Client: One lysine on the target, 4-hydroxy-tetrahydrodipicolinate synthase from Synergistota, meets two phenylalanines, a leucine and a glutamate of my minibinder.

Target: MEKVRGIYTALCTPVMDGKVNEAAMDKLVNFVIENRTAGLVALGGTGEYCALTNEQRIDAVKMTIAANKGRVPVVAGIIGPGLPEAIEMGNKCKELGADAIMVVTPYYVVANQQGIYDYYRQVMKNVDLPLVLYNIPYRTGVNMLPETVERLLDSDERHQIVAMKECCPNMGQVLELLSKVRERTSVLTGEEFLFYQEISCGAQGGILATSNLLPKLWADLFDLIEAGELKKASEIVIKATPVLRLIFAESNPGPLKEAMKMIGIDCGDPLLPLVKPQPQIVDSLKVELKKLLDWYK

Starting binder: SKHNYSPAQRQFLRAFLPYLKEFKPERNADFTAMIADMKANGEDGEVIEAAEEEQAEVQETLQEEIEETEDQLA

Co-folded model of the target and the binder:
Amino acid sequence: MEKVRGIYTALCTPVMDGKVNEAAMDKLVNFVIENRTAGLVALGGTGEYCALTNEQRIDAVKMTIAANKGRVPVVAGIIGPGLPEAIEMGNKCKELGADAIMVVTPYYVVANQQGIYDYYRQVMKNVDLPLVLYNIPYRTGVNMLPETVERLLDSDERHQIVAMKECCPNMGQVLELLSKVRERTSVLTGEEFLFYQEISCGAQGGILATSNLLPKLWADLFDLIEAGELKKASEIVIKATPVLRLIFAESNPGPLKEAMKMIGIDCGDPLLPLVKPQPQIVDSLKVELKKLLDWYK
Amino acid sequence: SKHNYSPAQRQFLRAFLPYLKEFKPERNADFTAMIADMKANGEDGEVIEAAEEEQAEVQETLQEEIEETEDQLA
């Protein structure tokens, strides 16, 4: 598999009347590809994996692959806490034609580092697909340390690990991770607010929720940082920040799905236990989004 | 049109206008329901009046946004 690089969109899942909507998925996928997304992630946290039935999850992956028409890599997310589910869904995603799986560190059970290592080794043994590791301590309650990532890469004789999504908010840990592994695998930031810093320090791209809304902006930003155009890149980051803060002012993807309606790509409402954002958030978000998009051609 | 917008900007504006037109009455109804609850719960009259003033200001802002977006599309 070629090196994973650039901006991957952590797709929303458009659910309407209890079903994944094929026309809405097609519109979303075409929008982000036409605006230079390098890849697609179906069924991440932004895709609301945890709020979907297995039938809805399968439909979301099928419809994403169908809408993609072979243009970019499709990664299927597995945001479940258990090994049996990861193996079963991982093998199903292989049957459906996903190019890779992205498997979060198990949440709720609060595994230690050896448990995280053994878990991923078993996933790799039992699911024959490229693997994207996924660390997000503030959602899972566990923090996969850079040493554990190194151990996984050291044991990966078949080179099955193709990337890691890193959502650690501690830049010191991010720098340690990059120093250890940036030449061995692709580190993809999942933190919009650390993107500029992480790419500048050698991360190979991002898997971003806000790439649903601003795919061209993120692709341009990646290119500018890689080209060393740091003043141009920082201006875009600063101008986008009011929108980004509002998107994350309530739990993702609540505000994001509302913003998608503002640009004509209806991804439905968030699924329980998430709800539509407070109207005051929407009041501000529409103003700031309009201001940004009037500026950013 | 009056403006030299990119195709992407025009596509956004064409979607944003109907969003605003739908949101404006929905947002007004949100305020009306909130204010009714405040009155039913015995909130202070000055707090209720401030909420009514905010309702009017939000509606004026939405109307201005609609008119600006219409002008940009003209």

Consultant: That is Lys286, in a largely helical site. Here, residues numbered up to 74 are the binder's, and higher ones are the target's. Every structure and binding verdict comes from computation rather than experiment.

Client: Weaker or stronger: the binder with Glu60 to Ala? That glutamate has no lasting target contact.

Consultant: Neither, by prediction. Alanine makes none either, which probably explains it. The start remains the running best.

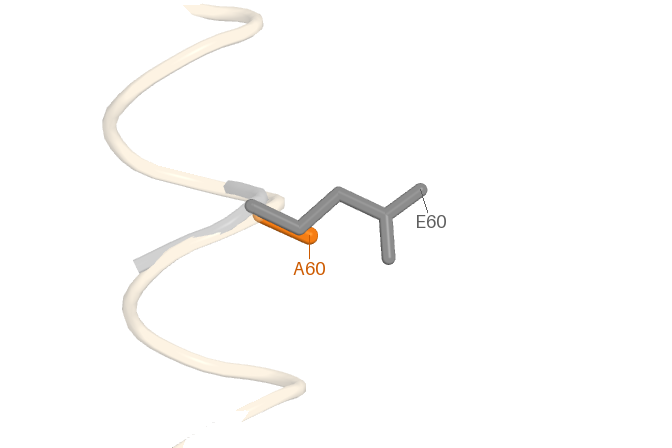
Glu60 to Ala, old side chain gray and new orange, with no target residue (otherwise blue) near enough to draw. These views use one predicted model apiece and draw its polar contacts as dashes; a bond that most other predictions lack is treated as absent in the text.

Client: What is the net effect of Leu13 to Ile with Phe23 to Leu? Leu13 grazes Lys290 and Asp294, while Phe23 rests against Val282 and Lys286.

Consultant: A large predicted loss. No reliable binding pose emerges. Leucine may cover less surface than the ring, but either mutation could be responsible.

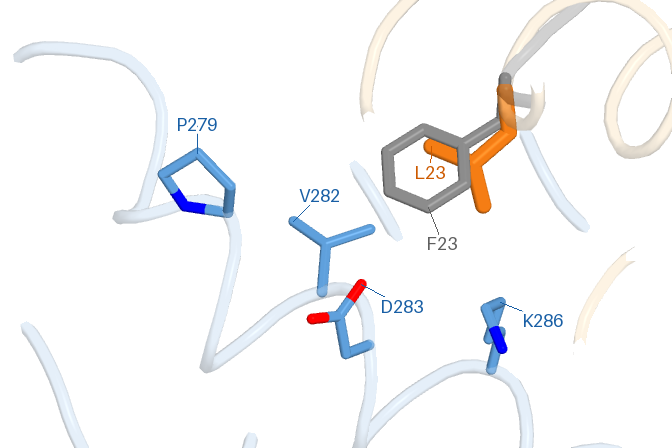
Phe23 to Leu, overlaid on the earlier pose beside target Pro279, Val282, Asp283 and Lys286.

Client: Say we engineer in Phe16 to Asp and Phe23 to Ser. Phe16 lies against Met262, Lys286 and Lys290. Gain, loss or no real change?

Consultant: A large computed loss, with no convincing placement. Small polar groups probably cannot replace two rings against methionine, valine and the lysines' hydrocarbon stems.

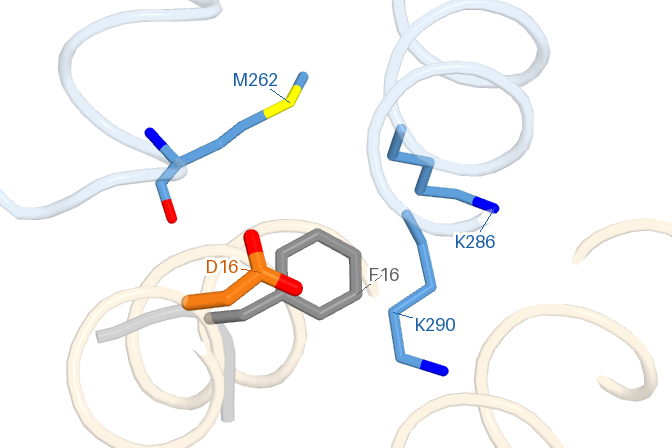
Phe16 to Asp, overlaid on the earlier pose beside target Met262, Lys286 and Lys290.

Client: Ala15 touches Ile263, and Leu62 touches Lys286. Does Ala15 to Asn with Leu62 to Ile leave affinity intact?

Consultant: No, predicted affinity drops sharply, and the pose is uncertain. Isoleucine branches closer to the backbone and might fit poorly, but this design cannot separate the mutations.

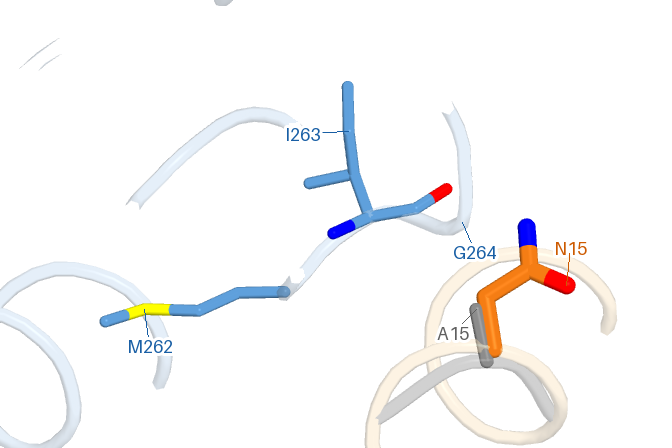
Ala15 to Asn, overlaid on the earlier pose beside target Met262, Ile263 and Gly264.

Client: Before I order Ala15 to Asn, Phe23 to Tyr and Ile48 to Val together, do they hurt binding? Of the originals, only Ile48 lacks a steady target contact.

Consultant: No, they are predicted to help, and this becomes the running best. Asn15 hydrogen-bonds to the Ile263 backbone and nestles against Ile263 and Gly264. Tyr23 keeps the ring's packing and adds hydrogen bonds to Asp283 and the Pro279 backbone. Val48 stays out of contact. The added bonds plausibly explain the gain, though no mutation earns sole credit.

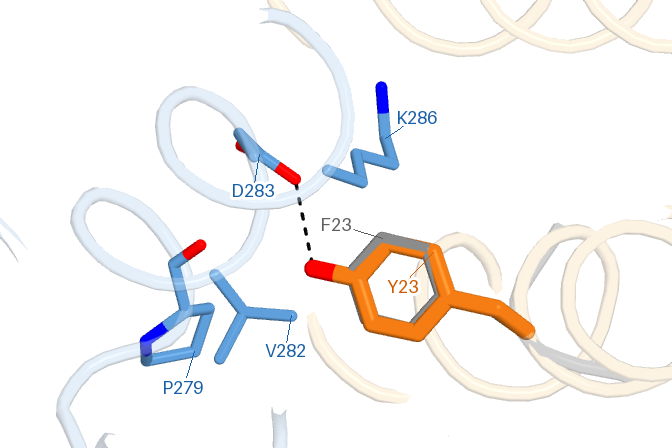
Phe23 to Tyr beside target Pro279, Val282, Asp283 and Lys286.

Client: Weaker or stronger with Gln9 to Tyr? The glutamine touches Lys297 and hydrogen-bonds to the backbones of Leu293 and Asp294.

Consultant: Stronger, as modelled, so Tyr9 joins the running best. Its ring lies against Leu293 and Asp294, and Thr69 gains a hydrogen bond to Lys290. Together these seem to outweigh the lost backbone bonds.

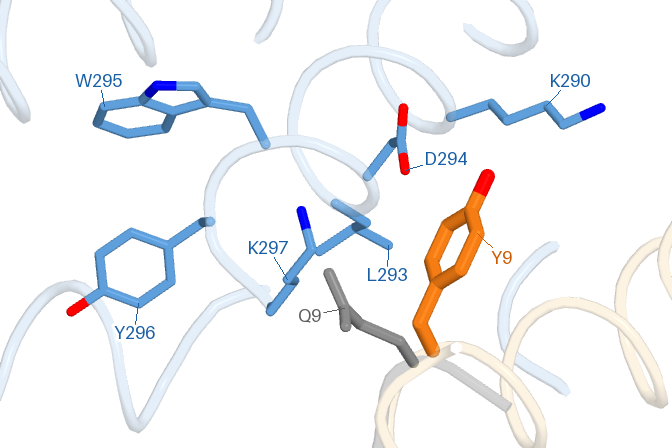
Gln9 to Tyr, with target neighbours including Leu293, Asp294 and Lys297.

Client: What is the net effect of Phe16 to Trp, Tyr23 to Arg and Asp30 to Asn? Both original rings contact Lys286, and Asp30 touches Pro279.

Consultant: A large loss is expected, with no dependable pose. Tryptophan may be too bulky, or arginine repelled by Lys286, but the cause is unresolved.

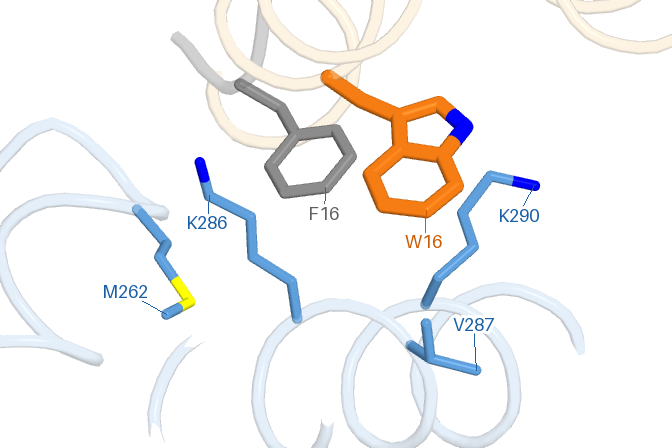
Phe16 to Trp beside target Met262, Lys286, Val287 and Lys290.

Client: Say we introduce Arg27 to Met and Glu65 to Ala. Arg27 leans on Pro279 and forms a salt bridge with Asp283, while Glu65 forms one with Lys286. Gain, loss or no change?

Consultant: A large predicted loss. The binder cannot be placed confidently, perhaps because neutral side chains remove both charge pairs.

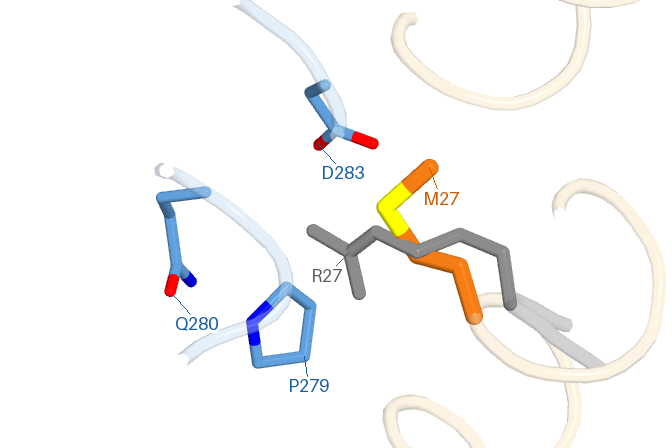
Arg27 to Met, overlaid on the earlier pose beside target Pro279, Gln280 and Asp283.

Client: Does Arg27 to His alone, at that Asp283 bridge, leave affinity intact?

Consultant: No, computed affinity falls steeply, and no trustworthy pose remains. Histidine is shorter and mostly uncharged, so it probably cannot sustain the bridge.

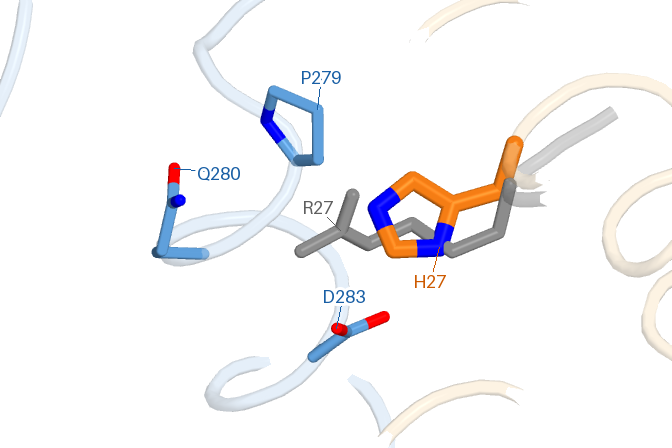
Arg27 to His beside target Pro279, Gln280 and Asp283.

Client: Before I order Asp30 to Glu with Glu65 to Ala, does altering those partners of Pro279 and Lys286 hurt?

Consultant: Yes, predicted binding suffers badly. Glu30 only brushes Pro279, and Ala65 loses contact. Tyr19's packing against Glu258 and Thr69's bond to Lys290 also go. The missing Lys286 salt bridge is a likely cause, although Glu30 may contribute.

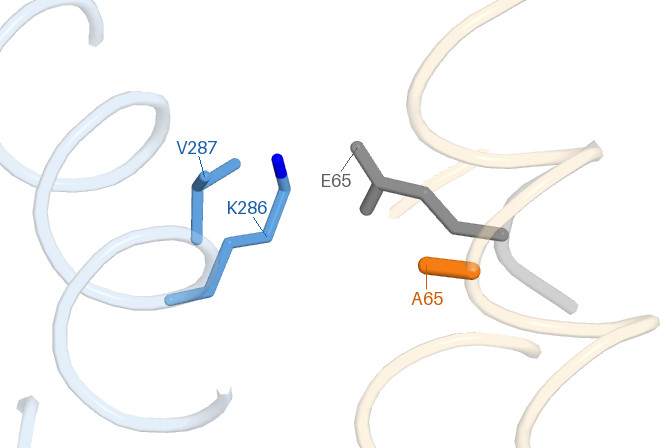
Glu65 to Ala beside target Lys286 and Val287.

Client: Weaker or stronger: Glu60 to Ala, now on this running best? Glu60 still has no steady target partner.

Consultant: Neither, the predictions say. Alanine again sits outside the interface, and the running best keeps its glutamate.

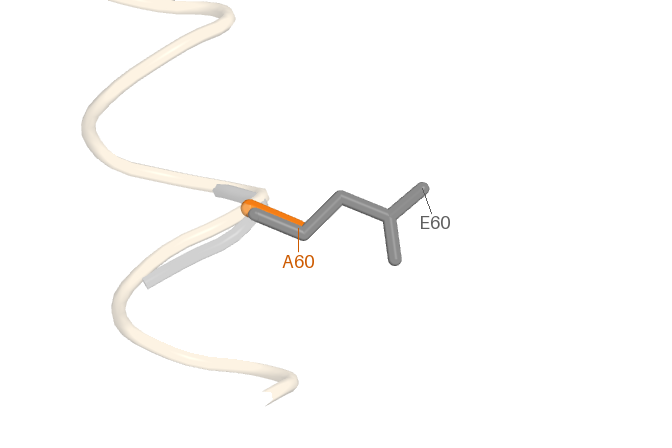
Glu60 to Ala, with no target residue close enough to show.

Client: What is the net effect of Ser6 to Thr, Tyr9 to Leu and Arg27 to Gln? Ser6 skims Lys297, Tyr9 covers Leu293 and Asp294, and Arg27 pairs with Asp283.

Consultant: A large modelled loss. Thr6 makes only glancing contacts, Leu9 keeps just Asp294, and Gln27 merely grazes Pro279. Tyr23 loses both hydrogen bonds and Phe16 leaves Lys290, though Phe12 and Glu65 gain packing. Given the histidine design, I suspect the lost arginine, without clearing the other mutations.

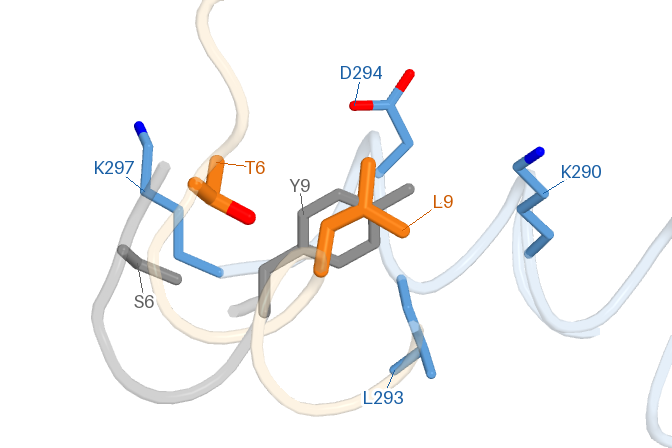
Tyr9 to Leu and Ser6 to Thr beside target Lys290, Leu293, Asp294 and Lys297.

Client: Say we engineer in Arg27 to Asn, replacing the partner of Pro279 and Asp283. Gain, loss or no change?

Consultant: A large predicted loss, without a credible pose. Like histidine, asparagine presumably lacks the reach and charge to pair with Asp283.

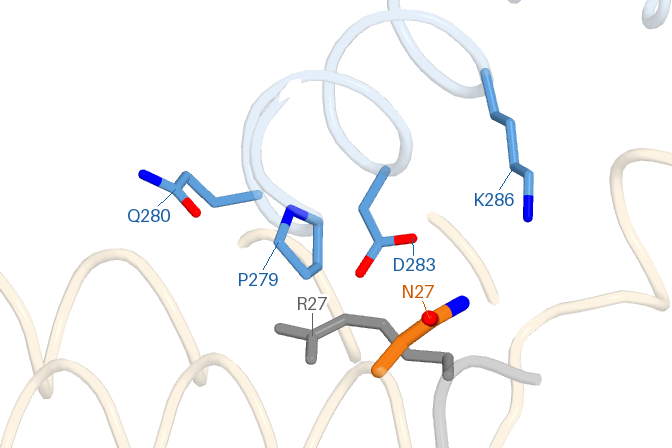
Arg27 to Asn beside target Pro279, Gln280, Asp283 and Lys286.

Client: Does Ser6 to Pro with Asp30 to Gly leave affinity intact? Ser6, in a loop, hardly reaches Lys297, and Asp30 rests on Pro279.

Consultant: Predicted affinity actually increases, so both are kept. Gly30 gives up Pro279, but Pro6, Tyr5 and Tyr9 now press against Lys297, and Tyr9 hydrogen-bonds to Asp294. Proline may stiffen the loop helpfully, though its effect is not separated from glycine's.

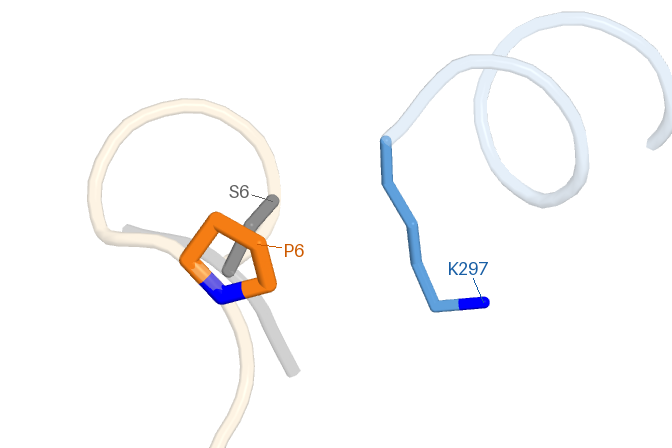
Ser6 to Pro beside target Lys297.

Client: Which design is best overall?

Consultant: That one, predicted to bind far better than the start, with a confidently modelled interface. It carries Ser6 to Pro, Gln9 to Tyr, Ala15 to Asn, Phe23 to Tyr, Asp30 to Gly and Ile48 to Val.

Final binder: SKHNYPPAYRQFLRNFLPYLKEYKPERNAGFTAMIADMKANGEDGEVVEAAEEEQAEVQETLQEEIEETEDQLA

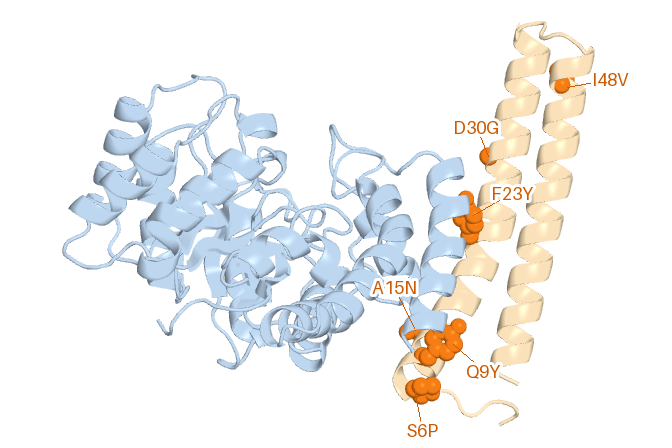
The final complex, target pale blue and binder pale orange, with side chains changed from the start as orange spheres.

Client: So what does this target want from a binder?

Consultant: The predictions favor an aromatic face on the binder's first helix, with Tyr9, Phe12, Phe16, Tyr19 and Tyr23 covering Met262, Ile263, Val282, Leu293 and the lysine stems. Hydrogen bonds from Asn15 and Tyr23, and Pro6 against Lys297, accompany gains, though only in combinations.

They also favor complementary charges: a long, positive Arg27 for Asp283, and Glu65 and Glu68 on the second helix for Lys286 and Lys290. Position 60 tolerates alanine. The clearest thing to avoid is a shorter or neutral residue at 27. Combined mutations also argue against removing Glu65's charge, replacing Phe16 or giving up the ring at 23.